The target was a DUF1214 domain-containing protein from Hyphomicrobiales: MPVSFARLNTYQLRFAPNQLPPVKGFWSLTMYDKDMFFVANPINRYSMSLRTNPVREPDGSLIIYVQNESPGPGKEANWLPAPKERFDLMMRLYWPDENTPSILDGSWIIPAITKVD

The starting nanobody, numbered sequentially like the target, was: QVQLVESGGGSVQPGGSLRLSCVVSGYTFSNAVIGWFRQVPGKGLEWVSGISTSTGRTYYADSVKGRFTISQDNAKNTVYLQMNSLKPEDTAMYYCAAQMYDYRDGIVYLYWGKGTQVTVSS

Predicted starting complex, target first:
């Protein structure tokens, strides 16, 4: 695979200010292992959404920490625990907005997951 | 299954041009966003350009604006990246990626190609 998210590495998914998934309903980001099973973790968290009350950065952006180990006590609200091996992230948009920016016309693009070291 | 196959990479002198192709198979293109990412060994993945197959709108990173042009041929399920005025810093493995949204299950699908090498050196 040319881009591997299933290594013993630290990744971030950053949504710019006002660039959260554009929905009238809700969105979620769910962690699966390579076999599409949920990943056991210390905080029993299997998905992220606004209902998990993630903390915004001072500039209004949202950072989700995708990693096996805790990113620290001040960042655990934004932690989506990952396995030590390959993983898949599944994003769902329920009732997407039709007006730009929108996933429907391609003007909203999922942010790149970035390796952090 | 959705598959992306890149081609058109190679070696070129600074100031030269290359055209990358990405052929997507296994799903219809009518509502996808096809993009290009690049990676220099030991560095992070950098987004380069994208095109909405449904609207034809194009998007570019600041580092390539004015030099690169993305386009599509929906009849061939192919997206092109025309790279002009190439610089040594454009040297990277270039990956095609497709973002597809399926309204039936609400899932955003993201598919990646295997990459094609672009090398710009004198």
């Amino acid at each position: 695979m040319p881009v591997s998210f299933a290594r013993l590495n630290t990744y971030q998914l950053r949504f710019a200010p006002n660039q959260l998934p554009p929905v009238k309903g809700f969105w979620s980001l769910t962690m699966y292992d390579k076999d599409m099973f949920f990943v056991a973790n210390p905080i029993n968290r299997y998905s992220m959404s606004l209902r998990t009350n993630p903390v915004r950065e001072p500039d209004g952006s949202l950072i989700i920490y995708v990693q096996n180990e805790s990113p620290g006590p001040g960042k655990e609200a934004n932690w989506l625990p990952a396995p030590k091996e390959r993983f898949d992230l599944m994003m769902r948009l329920y009732w997407p907005d039709e007006n730009t920016p929108s996933i429907l016309d391609g003007s909203w693009i999922i942010p790149a997951i970035t390796k952090v070291d | 299954q959705v598959q992306l196959v890149e081609s058109g990479g190679g070696s070129v002198q600074p100031g030269g041009s290359l055209r990358l192709s990405c052929v997507v198979s296994g799903y219809t293109f009518s509502n996808a966003v096809i993009g290009w990412f690049r990676q220099v060994p030991g560095k992070g993945l950098e987004w380069v350009s994208g095109i909405s197959t449904s609207t034809g709108r194009t998007y570019y990173a600041d580092s390539v604006k004015g030099r690169f042009t993305i386009s599509q041929d929906n009849a061939k399920n192919t997206v092109y990246l025309q790279m002009n005025s190439l610089k040594p810093e454009d040297t990277a493995m270039y990956y095609c990626a497709a973002q597809m949204y399926d309204y039936r299950d609400g899932i955003v699908y993201l598919y990646w190609g295997k990459g094609t090498q672009v090398t710009v050196s004198s």

Every structure here was predicted, and every outcome reflects a computed assessment of the interface rather than a measurement.

## Variant 1

We begin with A32T+V33H, which outperformed the starting design in silico and became the current lead. In the binder's CDR1, V33 had rested against target G106 and I109. Histidine kept both contacts and added a hydrogen bond to the target's G106 backbone, something a valine side chain cannot do. Binder position 32 had no steady contact before or after, though its contribution cannot be excluded.

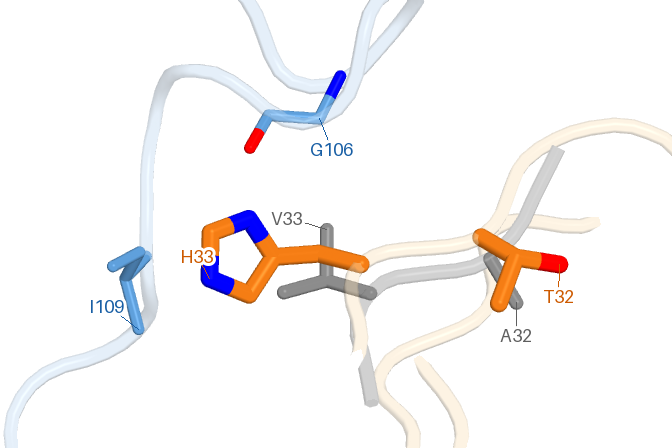
A32T+V33H beside target G106 and I109, with old side chains gray, new ones orange and target residues blue. In every panel, a dashed line is a polar contact in that particular model; the text goes by what most predictions agree on, which may be fewer bonds.

## Variant 2

N31E+Y109S underperformed the current lead in silico. Binder N31 had leaned on target L104, while binder Y109 only grazed target M1 and P2. The variant could not be placed reliably, so its contacts offered no explanation.

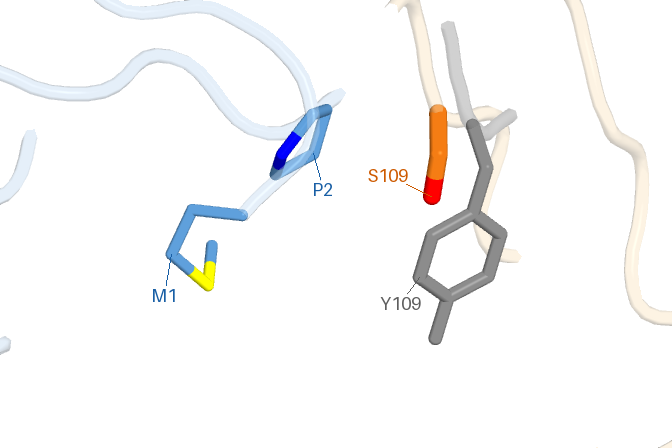
Y109S, shown with target M1 and P2.

## Variant 3

With T55F+G106L, the design underperformed badly in silico. Binder T55 had brushed target D105, and binder G106, in CDR3, had shared a backbone hydrogen bond with target L93. No dependable binding geometry emerged, and we cannot tell which substitution did the damage.

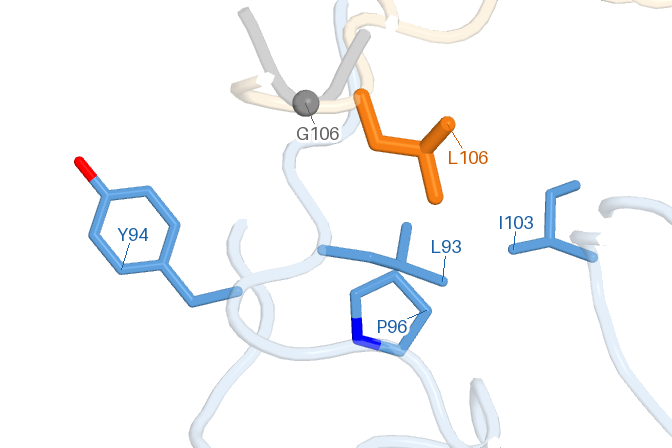
G106L among target L93, Y94, P96 and I103.

## Variant 4

The single substitution N31I outperformed the current lead in silico and was kept. Isoleucine gave up asparagine's contact with target L104 and found no steady partner, while the binder's framework residue F37 gained contact with target A112. The benefit may therefore have been indirect, perhaps a change in how the nanobody settled.

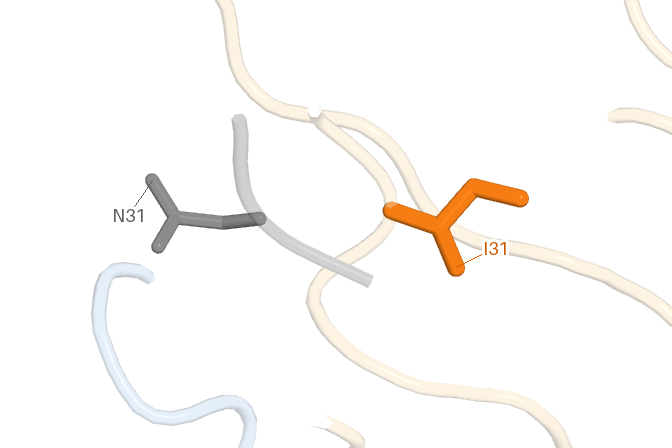
N31I, with the old binder laid onto the new pose and no target residue near enough to draw.

## Variant 5

Next came V108A+Y109R, which outperformed in silico and became the current lead. Binder position 108 kept its backbone hydrogen bond with target M91, but its packing moved from target M91 and I103 to I110. Binder R109 formed a salt bridge with target D88, where tyrosine had lacked a steady partner.

Elsewhere, binder T32 and Q99 gained packing against target I103 and I110, respectively, while binder W47 and Y59 lost theirs against target I109 and S107. Both charge pairing and a better fit beside the target strand could have helped.

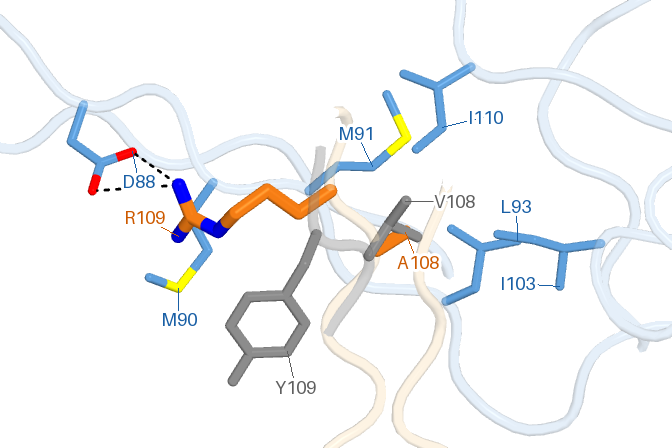
V108A+Y109R with target D88, M90, M91, L93, I103 and I110.

## Variant 6

T32D+D105F underperformed by a wide margin in silico. By now, binder T32 was hydrogen bonded to the target's I103 backbone and nestled against I103 and L104. Aspartate merely skimmed that loop, the pose shifted, and binder I107 and A108 each lost a contact. Binder position 105 stayed marginal, near target R92 and Y94. A charge beside the hydrophobic loop residues was plausibly costly.

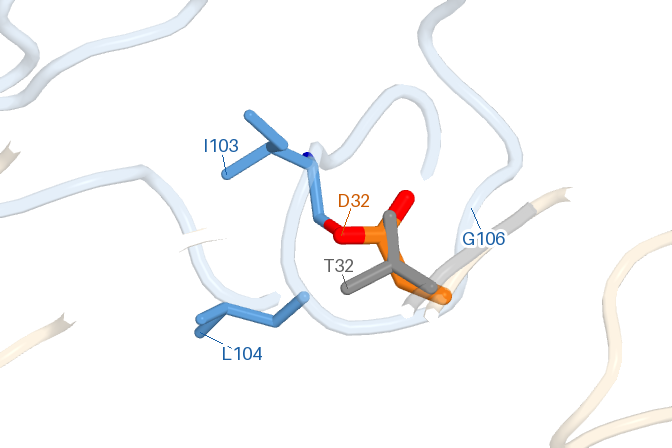
T32D next to target I103, L104 and G106.

## Variant 7

In silico, Y59K+Y101K greatly underperformed the current lead. Binder Y59 had scarcely reached target S107, but binder Y101 had hydrogen bonded to the target's L93 backbone and lain against P96, I103 and L104. Lysine would probably suit that nonpolar patch poorly, although the variant gave no trustworthy structure to check.

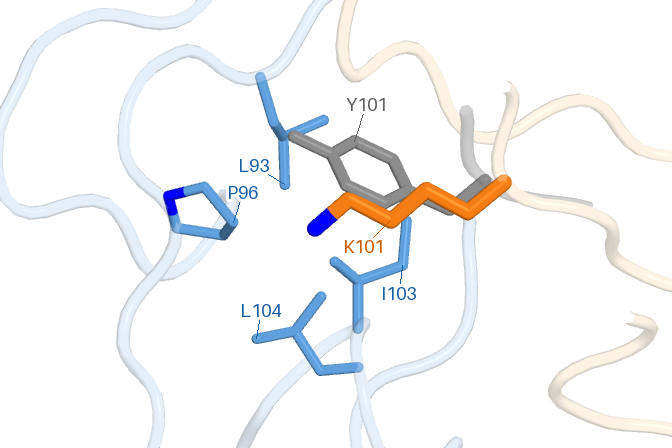
Y101K with target L93, P96, I103 and L104, the variant laid onto the earlier design's pose.

## Variant 8

S30G+S52G outperformed the current lead in silico, and both glycines were carried forward. Binder position 30 had no steady contact either way, and position 52 actually lost its hydrogen bond to the target's D105 backbone. However, binder L45, W47 and Y59 gained contacts with target A112, I109 and S107, respectively. Removing side chains may have let this broader surface sit closer.

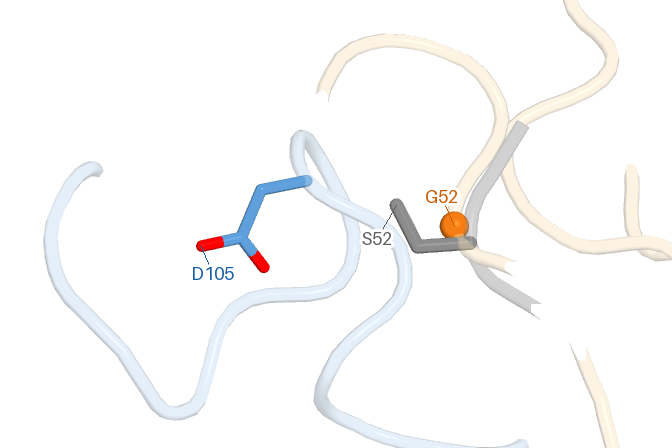
S52G beside target D105.

## Variant 9

On its own, L110F underperformed severely in silico. Binder L110 had touched target I110, and phenylalanine reached target I109 as well. Binder Q99 also gained target I103, but binder L45 and W112 lost target A112, and binder A108 lost its packing against target M91. The larger ring probably propped neighbouring surfaces apart.

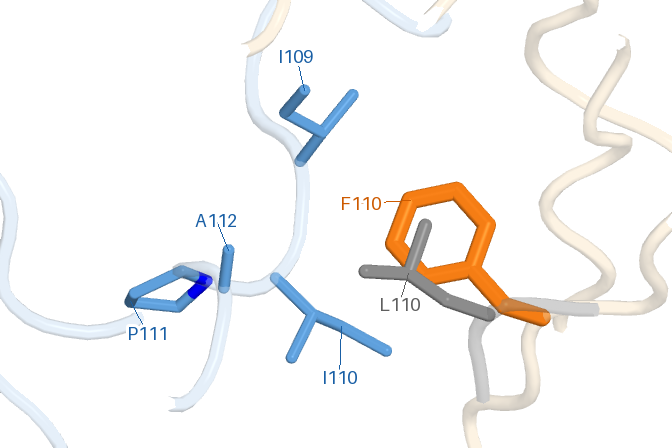
L110F with target I109, I110, P111 and A112.

## Variant 10

D105T+A108V underperformed the current lead in silico. Binder T105 gained a backbone hydrogen bond to target Y94. Valine at binder position 108 retained target M91 but exchanged target I110 for I103, as did the packing of binder Q99. Binder T32 and Y101 lost packing against target L104 and L93, respectively. This fitted a preference for alanine at 108 without isolating it.

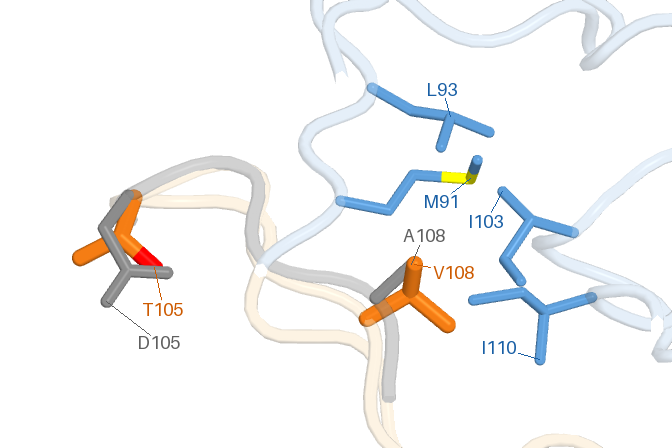
D105T+A108V, shown with target M91, L93, I103 and I110.

## Variant 11

The pair G106S+R109Y underperformed in silico. Binder S106 preserved the backbone bond with target L93 and added contact with Y94. Tyrosine at binder position 109 surrendered the salt bridge to target D88 and only grazed I110, while packing against target A112 and M91 diminished. Losing the charge pair was a plausible cause.

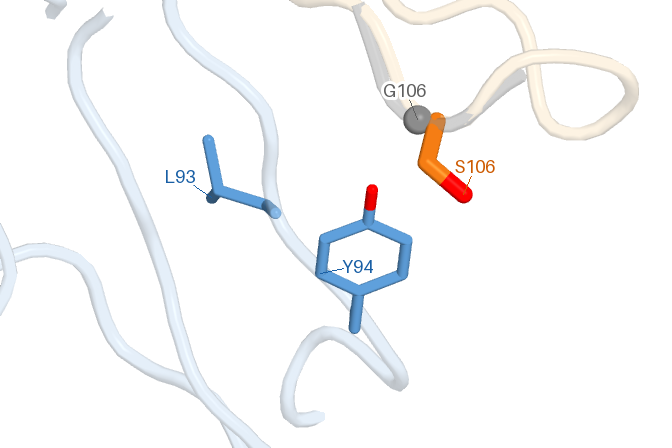
G106S beside target L93 and Y94.

## Variant 12

T32I+H33V heavily underperformed the current lead in silico. Binder T32 and H33 had hydrogen bonded to the backbones of target I103 and G106. Their nonpolar replacements kept some packing but neither bond, and binder L45 and W47 lost their contacts too. This target loop appeared to need polar partners as well as hydrophobic ones.

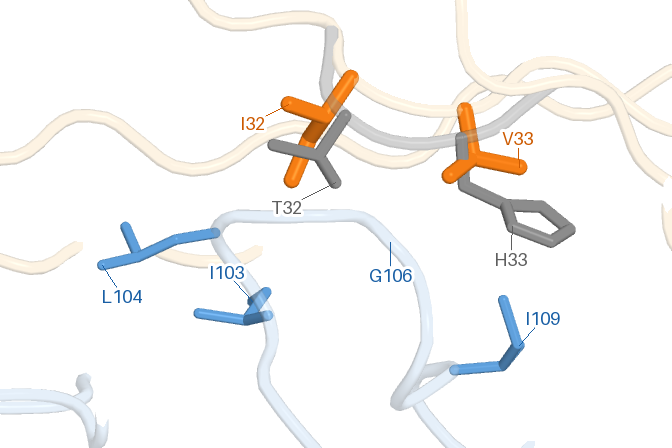
T32I+H33V with target I103, L104, G106 and I109.

## Variant 13

With T32R+Y101V, the nanobody underperformed sharply in silico. Binder T32 and Y101 had both bonded to the target backbone while touching its I103 and L104. Arginine is much longer than threonine, and valine lacks tyrosine's reach and hydroxyl. Either could have mattered, but the variant's placement was too uncertain to tell.

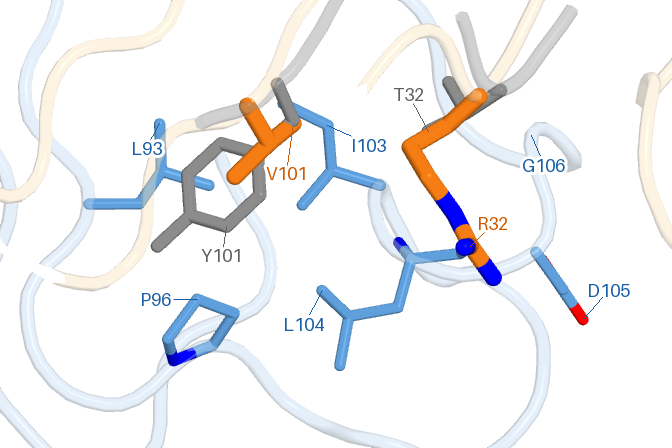
T32R+Y101V among target L93, P96, I103, L104, D105 and G106.

## Variant 14

T32Y+Y101L underperformed greatly in silico. It replaced the same two binder residues and yielded no reliable pose. Neither newcomer was charged, suggesting that hydrophobic bulk could not stand in for the original shapes and hydrogen bonds.

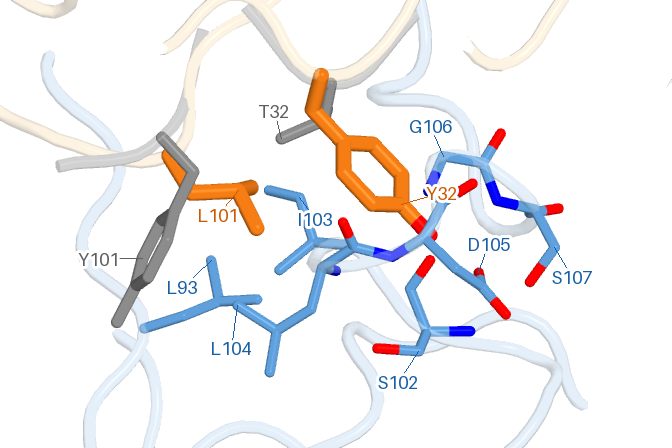
T32Y+Y101L laid onto the earlier design's pose, with target L93 and S102 through S107.

## Variant 15

Against the current lead, Y101V+I107F underperformed steeply in silico. Binder I107 had lain against target M90 and R92, and binder Y101 had bridged target L93 and the neighbouring loop. The new contacts were unresolved, but the tyrosine's loss had again accompanied a large setback.

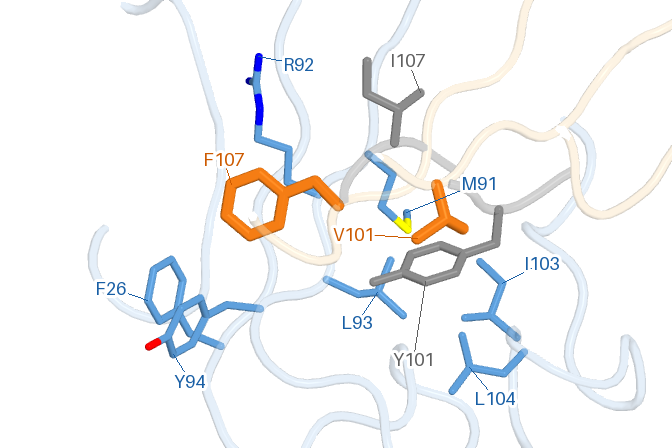
Y101V+I107F with target F26, M91, R92, L93, Y94, I103 and L104.

## Variant 16

F29S+H33G underperformed in silico. Glycine at binder position 33 lost both the hydrogen bond to target G106 and the contact with I109, supporting a role for histidine. Binder position 29 had no steady target contact in either form, though losing phenylalanine could have loosened CDR1 itself.

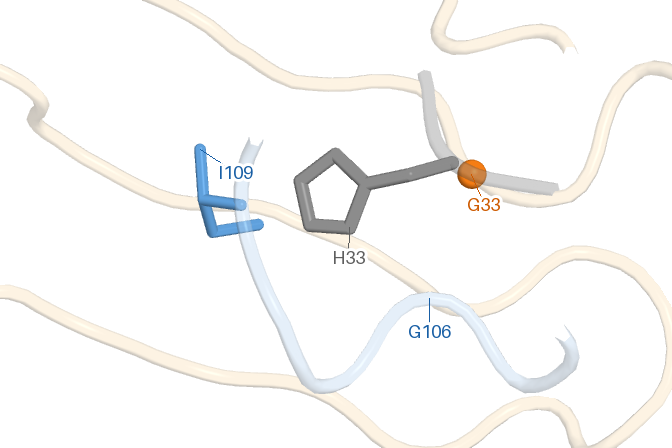
H33G beside target G106 and I109.

## Variant 17

I107L roughly matched the current lead in silico and was not adopted. Leucine stayed against target M90 but lost R92, suggesting that the latter contact was dispensable.

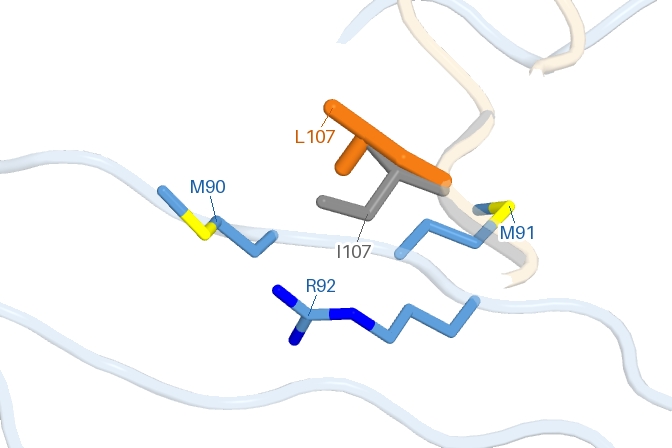
I107L with target M90, M91 and R92.

## Variant 18

T55R+G106R came out about level in silico, leaving the current lead in place. Binder R55 found no steady partner, while binder R106 kept the backbone bond with target L93 and touched Y94. Glycine thus seemed unnecessary at 106, as one might expect of a bond made through the main chain.

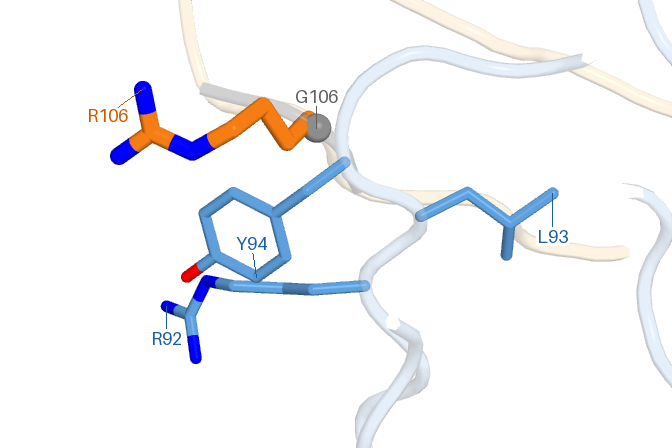
G106R next to target R92, L93 and Y94.

## Variant 19

Y101L+A108I underperformed the current lead dramatically in silico, and no convincing pose emerged. Leucine lacked the hydroxyl of binder Y101, and isoleucine may have crowded the space binder A108 had occupied against target M91 and I110. Their effects could not be separated.

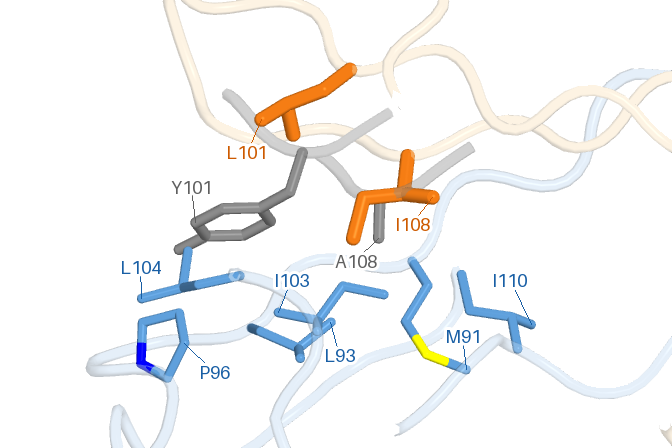
Y101L+A108I with target M91, L93, P96, I103, L104 and I110.

## What the predictions favored

The best design was variant 8, which far outperformed the start in silico and had a confidently predicted interface. It carried S30G+N31I+A32T+V33H+S52G+V108A+Y109R.

Its sequence was: QVQLVESGGGSVQPGGSLRLSCVVSGYTFGITHIGWFRQVPGKGLEWVSGIGTSTGRTYYADSVKGRFTISQDNAKNTVYLQMNSLKPEDTAMYYCAAQMYDYRDGIARLYWGKGTQVTVSS

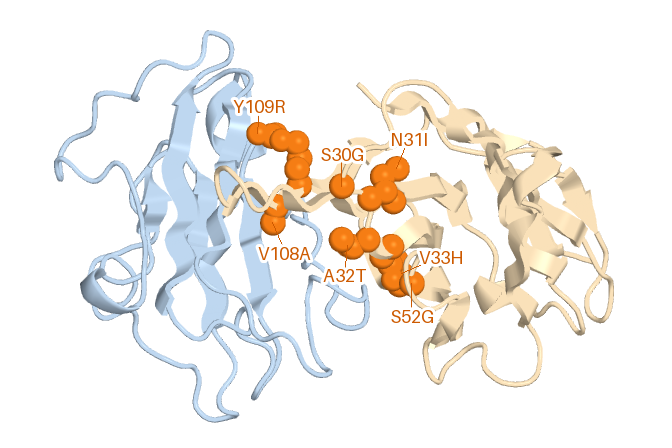
The final complex, with the target pale blue, the binder pale orange and side chains that differ from the start as orange spheres.

So what did this target want? Along its strand, the predictions favored backbone pairing from binder positions 106 and 108 to target L93 and M91. The accompanying binder side chains were best kept small at 108, aliphatic at 107, and positive at 109, where arginine met target D88.

Along the target's loop, they favored residues that combined packing with hydrogen bonds to its backbone: binder T32, H33 and the untested Q99. Binder Y101 linked that loop to the strand, and every variant replacing it fared far worse, although each carried a second substitution. Around target I109, I110 and A112, the preferred surface was hydrophobic, formed by binder L110 and framework residues F37, L45, W47 and W112. Binder I31 and the glycine pair at 30 and 52 appeared to help indirectly.

The predictions argued most directly against phenylalanine at binder position 110. With less certainty, they discouraged replacing binder Y101, enlarging A108, or giving up the polar contacts of T32, H33 and R109.